Scientist: A loop methionine stands out on this target, a DUF4376 domain-containing protein, because both helices of our 82-residue minibinder close around it.

The target is: MPSLSKHDPLAIMPATAENITKVADVMQSMLITSKGSLRYTAEDERRMNAILRTLTPGDSTSTTAWKMADNSFVTLTFEELRDLMTEADSLAGPRIVSVFSRAQMLKGKLEAGERVTMRDIASEAWS

The starting binder is: MSEEEREDEEKLFLVLVLWNLLKESKDEFSEFAKEIIEEEDEDEDDDDEEIEAEFWMRVMSTLKKEAMEYMRRFRRRRRRRR

Here is the predicted structure of the unmutated complex.
Amino acid sequence: MPSLSKHDPLAIMPATAENITKVADVMQSMLITSKGSLRYTAEDERRMNAILRTLTPGDSTSTTAWKMADNSFVTLTFEELRDLMTEADSLAGPRIVSVFSRAQMLKGKLEAGERVTMRDIASEAWS
Amino acid sequence: MSEEEREDEEKLFLVLVLWNLLKESKDEFSEFAKEIIEEEDEDEDDDDEEIEAEFWMRVMSTLKKEAMEYMRRFRRRRRRRR
Repeated sequence: MPSLSKHDPLAIMPATAENITKVADVMQSMLITSKGSLRYTAEDERRMNAILRTLTPGDSTSTTAWKMADNSFVTLTFEELRDLMTEADSLAGPRIVSVFSRAQMLKGKLEAGERVTMRDIASEAWS
Repeated sequence: MSEEEREDEEKLFLVLVLWNLLKESKDEFSEFAKEIIEEEDEDEDDDDEEIEAEFWMRVMSTLKKEAMEYMRRFRRRRRRRR
């Protein structure tokens, strides 16, 4: 057992530009919505639109279950799914911009010869 | 949803993403762990794989602990909103 300290192993693990890119790619598609964390890719949007066409507006018994980013399911009516998609559309652009900005800042540190660690990746919001 | 709830949920998701990334990059992690083992003045290969495995487990345990912490805080806040 090392006697040195309660060391944070993430703070000493160097991150690469590839690590930053991979995290950014995942975080870019994750939106924090009123219903929870939603993965919202172009494919997800297409599937949501297709499901909307199967639901009866105004019918509280006409629902679908949608899998959220944390693998939980939310049950949605036509109006709830439509409203969620509207919310997601409004969040998507700013999310892409903020994630790209964060990734560029971290990669810029690497290019300047500064050290970037896995703790640096984990310690700030990417929004 | 409050700003604090959004921050906690994002941190949880980020920690989970990082956890999966590190699982996929185990070879890169193993190379780094060898540098830590060398600093302990080990001259043989008797325990090198065991020490490396212990460090890996400490990294993954740290991420799991943080994920559980953010999840617990998020669930506590949701209950208070009732």

How do they meet?

Colleague: That methionine is target M13. Binder helix 1 also runs past target I32, M27 and I121, while helix 2 covers target P9 and L10. The structures and binding effects here are all computed, and none is measured. Each variant is compared with the reference, the best design so far.

Scientist: What does E10V+L14Q do to the starting binder?

Colleague: It is expected to be a weaker binder. In helix 1, E10 forms a salt bridge with target R95, and L14 nestles among target M27, I121, A122 and W126. The variant cannot be placed reliably, so its contacts are unknown. Polar glutamine probably suits that greasy patch poorly, though either swap could contribute.

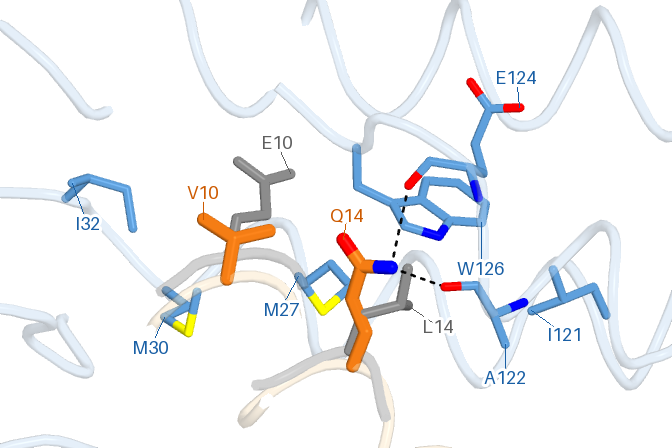
L14Q+E10V near target M27, I32, I121 and W126, with old side chains gray, new ones orange and target residues blue. Only one of the repeated predictions is pictured each time, with dashes for its possible hydrogen bonds; the text goes by what most predictions agree on, which may be fewer bonds.

Scientist: What about R6K+F32W?

Colleague: The modelled interface improves, and this becomes the reference. The contacts leave the gain unexplained. K6 rests against target I32 just as arginine does, and whereas F32 touches target M13 and P14, tryptophan finds no consistent partner at this stage.

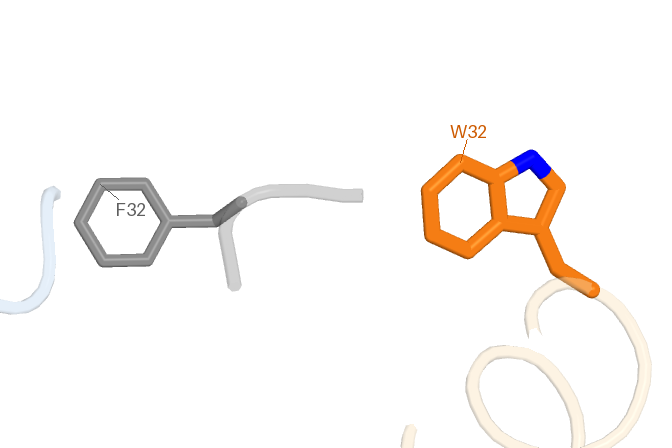
F32W, with the old binder overlaid on the new pose and no target residue near enough to draw.

Scientist: And E9L+V59A?

Colleague: A large predicted gain, so both swaps carry forward. L9 stays against target I32 but gives up glutamate's hydrogen bonds to target S37. In helix 2, A59 touches target P9 and M13 as valine does, and binder L21 now reaches target M118. Leucine may be cheaper to bury than a charge, and alanine may let the helix settle closer, but their effects are not separated.

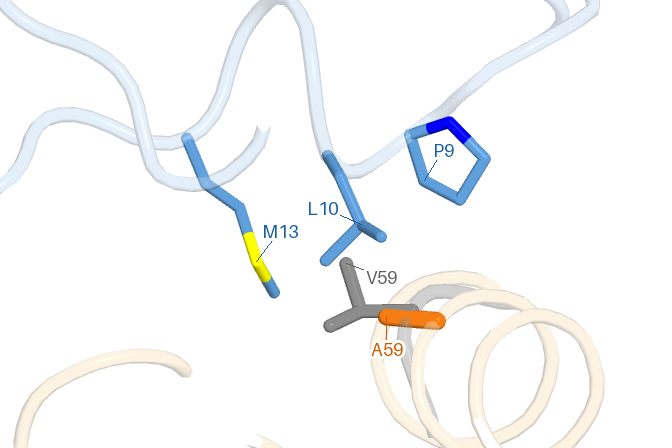
V59A beside target P9, L10 and M13.

Scientist: How does L9F+F55Y fare?

Colleague: It is less likely to bind, by the model. F9 leaves target I32 for M30, S37, A69 and D70. In helix 2, F55 lies among target L4, P9, I12 and M13, while tyrosine retains only L4. Its hydroxyl may be unwelcome in that nonpolar hollow, although the bulkier F9 could also disturb the fit.

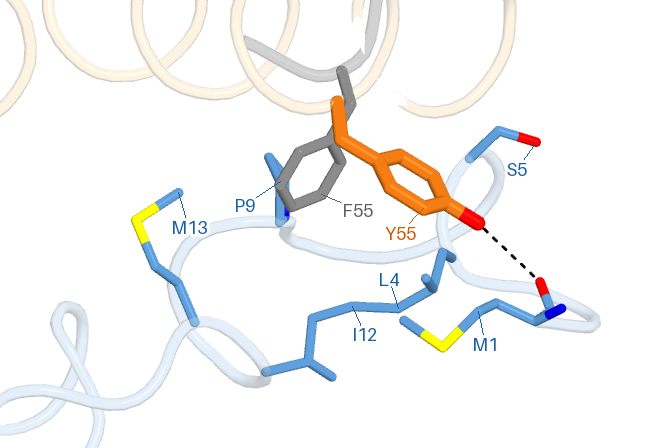
F55Y with target L4, P9, I12 and M13.

Scientist: What comes of K11I+A59V?

Colleague: The modelled interface deteriorates. I11 touches target E124, but lysine's hydrogen bond to the target S123 backbone is gone. V59 keeps alanine's partners, target P9 and M13, while binder L21 loses target M118. Either the missing bond or the restored bulk could be responsible.

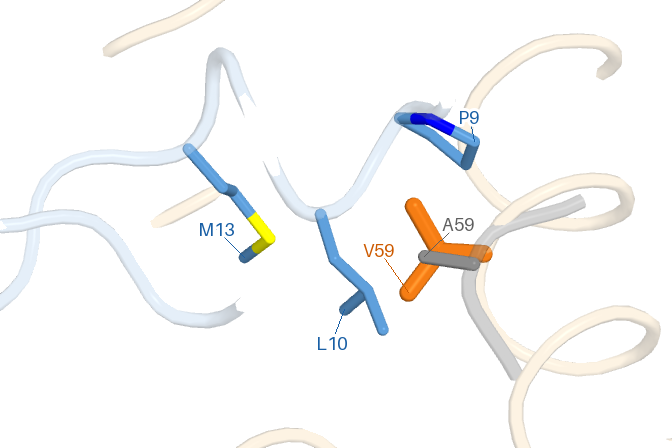
A59V next to target P9, L10 and M13.

Scientist: And K11Q+L18N?

Colleague: A large predicted loss, with no trustworthy pose to inspect. In the reference, K11 bonds to the target S123 backbone and L18 leans on target I121 and A122. Asparagine is presumably too polar to replace leucine there, though the swap at 11 may share the blame.

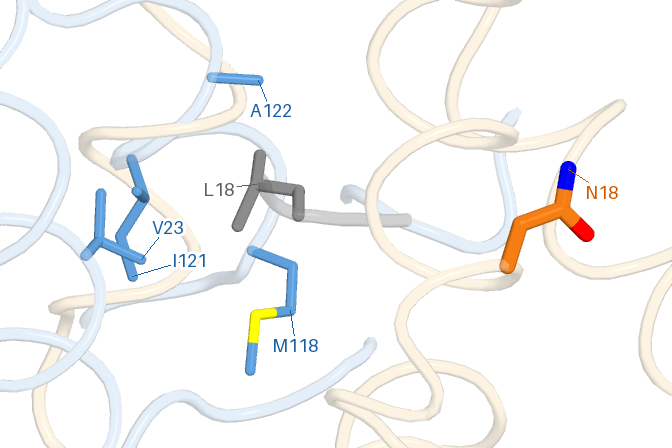
L18N, overlaid on the earlier design's pose, with target V23, M118, I121 and A122.

Scientist: What happens with I36M+F55R?

Colleague: This variant is expected to bind more weakly. I36 only grazes target L4, and methionine makes no lasting contact. R55 keeps just target I12 from phenylalanine's hydrophobic cluster, and binder F29 loses target M13 and M118. A flexible, charged side chain seems a poor substitute for the ring.

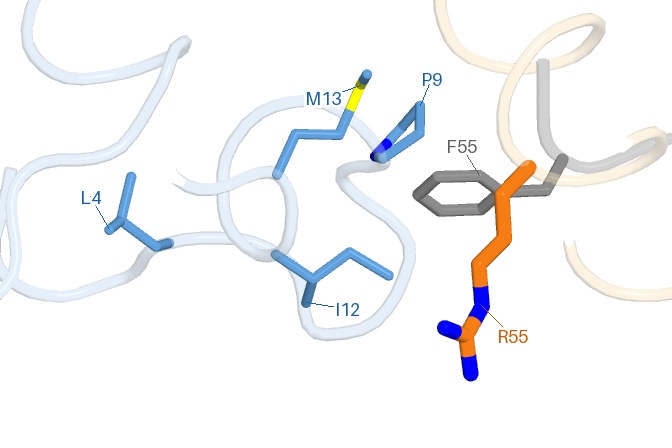
F55R with target L4, P9, I12 and M13.

Scientist: How about K6R+A59S?

Colleague: The modelled interface deteriorates sharply. R6 keeps lysine's contact with target I32 and even adds a hydrogen bond to its backbone. S59 holds target P9 but loses M13, and binder F29 parts from target M118. Burying a hydroxyl among nonpolar groups may be costly, though serine is not tested alone.

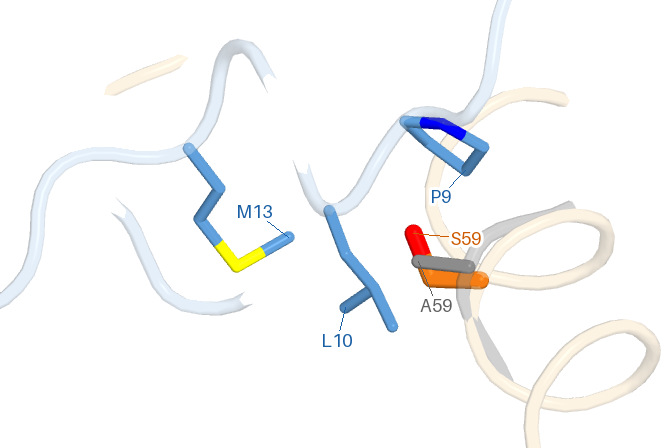
A59S beside target P9, L10 and M13.

Scientist: What does E10K+E66G give?

Colleague: A design far less likely to bind, by the model. In the reference, binder E10 pairs with target R95 and binder E66 with target R119. The variant's placement is uncertain, but neither new residue can form those salt bridges. Lysine plausibly repels R95, and glycine may also loosen helix 2.

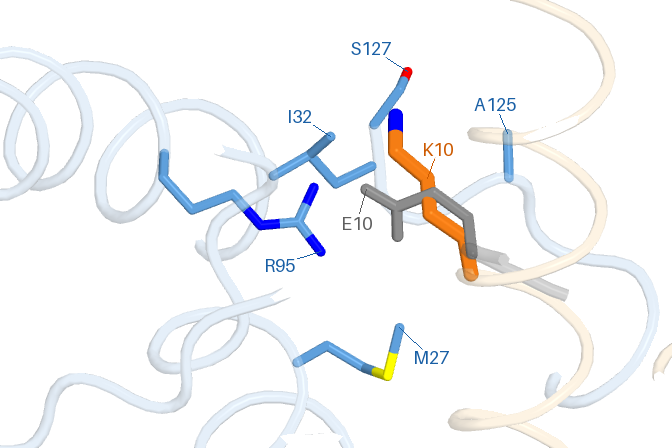
E10K near target M27, I32, R95 and S127.

Scientist: And F13L+Y70E?

Colleague: The prediction is essentially unchanged, so the reference stays. F13 touches target M30, S37, A69 and D70, whereas leucine settles against target M27 and M30. Binder position 70 has no regular partner either way. The aromatic ring at 13 appears dispensable.

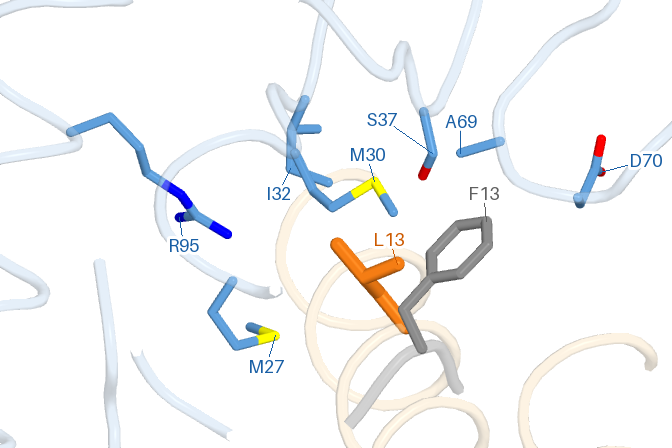
F13L among target M27, M30, S37, A69 and D70.

Scientist: What about I51R+M57Q?

Colleague: It is expected to be a stronger binder and becomes the reference. Neither helix 2 position holds the target steadily, before or after. Nearby, binder R58 gains target P9, while binder A59 loses target M13. Polar side chains may suit these spots better than hydrophobic ones, but the contacts offer no clear explanation.

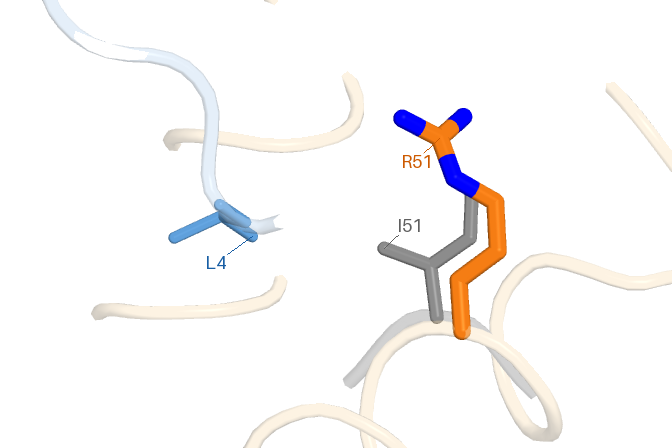
I51R with target L4.

Scientist: How does E39R+R58H compare?

Colleague: A predicted loss. E39 brushes target M1, and arginine there finds no stable partner. R58 hydrogen-bonds to the target backbone at L4 and H7, while histidine bonds at L4 and S5. Binder I36 and I37 both lose target L4, suggesting that the target's N-terminal loop sits less snugly.

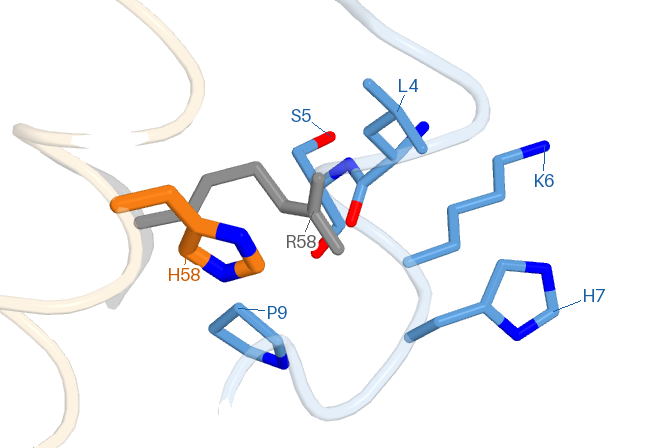
R58H alongside target L4, S5, K6, H7 and P9.

Scientist: And the pairing K6D+R58H?

Colleague: That is expected to be a much weaker binder. D6 still touches target I32, but H58 keeps only target P9, without arginine's backbone hydrogen bonds. New contacts with target D70, including a salt bridge from binder R78, do not compensate. Both histidine variants suggest that arginine's reach matters, though neither isolates it.

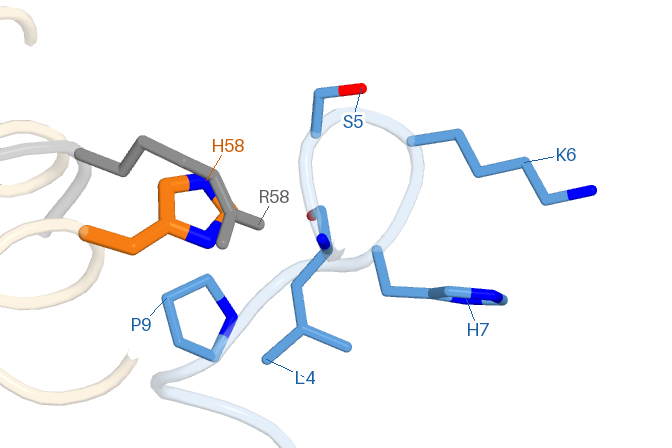
R58H with the target stretch from L4 to H7, and P9.

Scientist: What follows from L18F+F29W?

Colleague: A large predicted loss. Both larger side chains keep their old partners, with F18 adding target L10 and M118 and W29 adding target P14. However, binder L14, L21 and L22 lose target I121, N19 and M13, respectively. The extra bulk may pry the neighbouring leucines away.

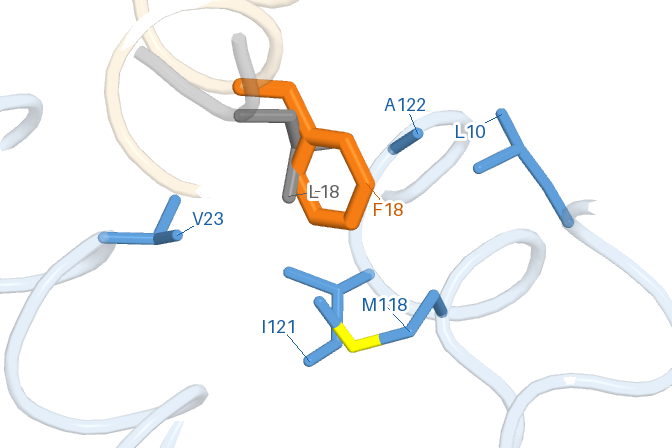
L18F among target L10, V23, M118, I121 and A122.

Scientist: What about L9E+E44P?

Colleague: The modelled interface deteriorates greatly. L9 only skims target S37 in this reference, while glutamate hydrogen-bonds to its side chain and backbone. Those bonds may not repay the cost of stripping water from a charge. Binder position 44 has no firm contact in either form, but proline could distort its loop.

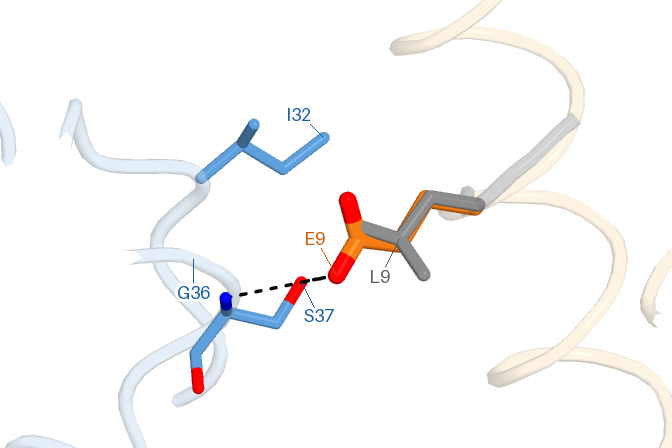
L9E near target I32, G36 and S37.

Scientist: And E10V+V17A?

Colleague: It is about as likely to bind, by the model, and is not kept. V10 gives up the salt bridge to target R95 for glancing contacts, and A17 retains target V26 but loses V23. That bridge therefore seems optional, which points toward L14Q as the trouble in E10V+L14Q.

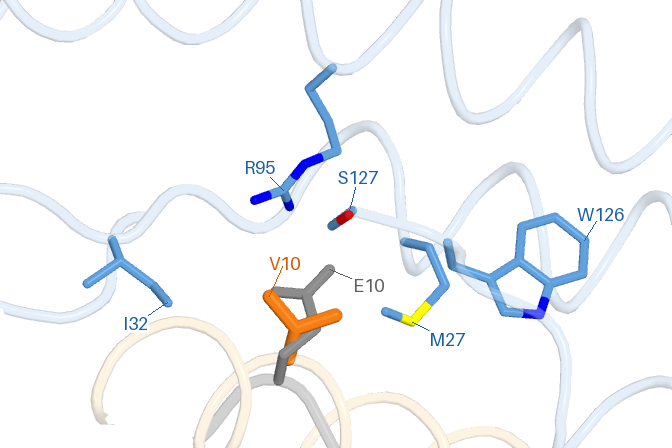
E10V with target M27, I32, R95, W126 and S127.

Scientist: What does F13D+K26R do?

Colleague: The modelled interface improves, and both swaps join the reference. D13 gives up the ring's contacts with target A69 and D70, lies against target M27 and M30, and hydrogen-bonds to target S37. Binder V17 also gains target M27. A short acceptor may suit this partly polar spot, but R26 could contribute, even though it, like lysine, makes no sustained contact.

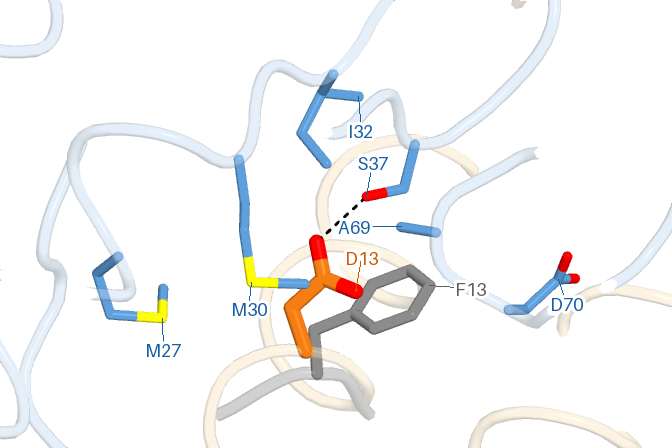
F13D among target M27, M30, S37, A69 and D70.

Scientist: How about I37V+L63I?

Colleague: It is expected to be a weaker binder. V37 still meets target L4, and I63 still meets target L10. Elsewhere, binder L18 loses target A122 and binder W32 loses target L4. Small changes in length and branching may shift how the helices sit.

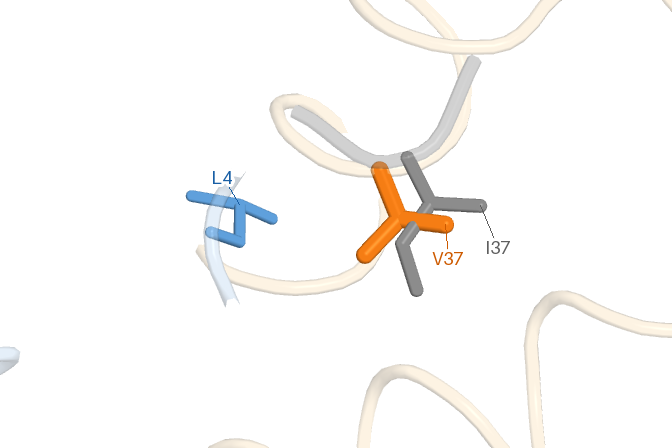
I37V beside target L4.

Scientist: And V15W+F29Q?

Colleague: The predicted loss is large. Binder position 15 has no persistent partner with either side chain. F29 spans target M13 and M118, whereas glutamine reaches only M13, and binder W32 loses target L4 and I12. Removing that hydrophobic link is a plausible cause, though the bulk of W15 may matter too.

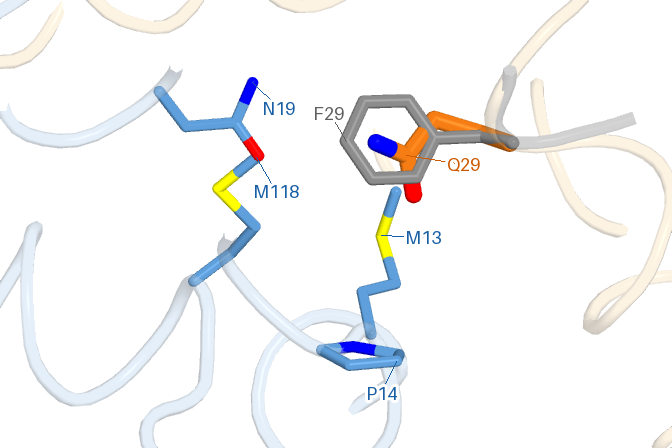
F29Q with target M13, P14, N19 and M118.

Scientist: Which design comes out best overall?

Colleague: The one carrying R6K+E9L+F13D+K26R+F32W+I51R+M57Q+V59A. It is expected to be a much stronger binder than the start, and its interface is modelled with confidence.

Its sequence is: MSEEEKEDLEKLDLVLVLWNLLKESRDEFSEWAKEIIEEEDEDEDDDDEEREAEFWQRAMSTLKKEAMEYMRRFRRRRRRRR

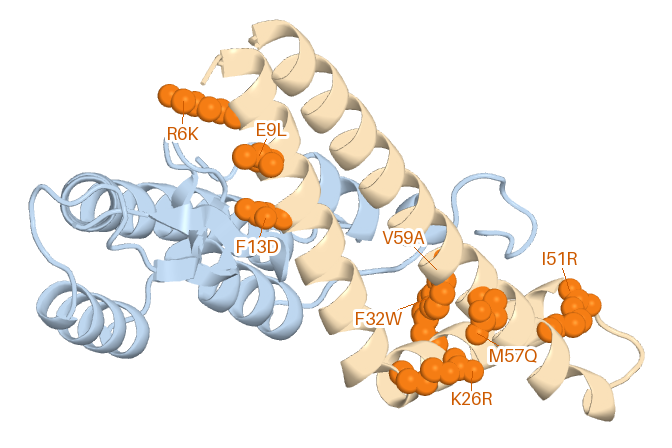
The final complex, with the target pale blue, the binder pale orange and side chains that differ from the start as orange spheres.

Scientist: So what does this target want from a binder?

Colleague: Because the swaps come in pairs, the lessons for single positions are inferences. On helix 1, the predictions favor a hydrophobic stripe: L14 and L18 against target I121 and A122, then L22 and F29 across target M13 and M118. Binder W32 also ends up against target M13 and its neighbours. Near target S37, they favor leucine at binder position 9 and a small hydrogen-bond acceptor at 13.

On helix 2, they favor F55 in the hollow by target I12, a tiny nonpolar A59 against target P9, L63 on target L10, and a long R58 reaching the target's N-terminal backbone. Binder E10 and E66 complement target R95 and R119, although valine appears tolerated at 10.

They disfavor polar replacements at binder positions 14, 18, 29, 55 and 59, a positive charge facing target R95, and extra bulk within the stripe, even where it adds contacts.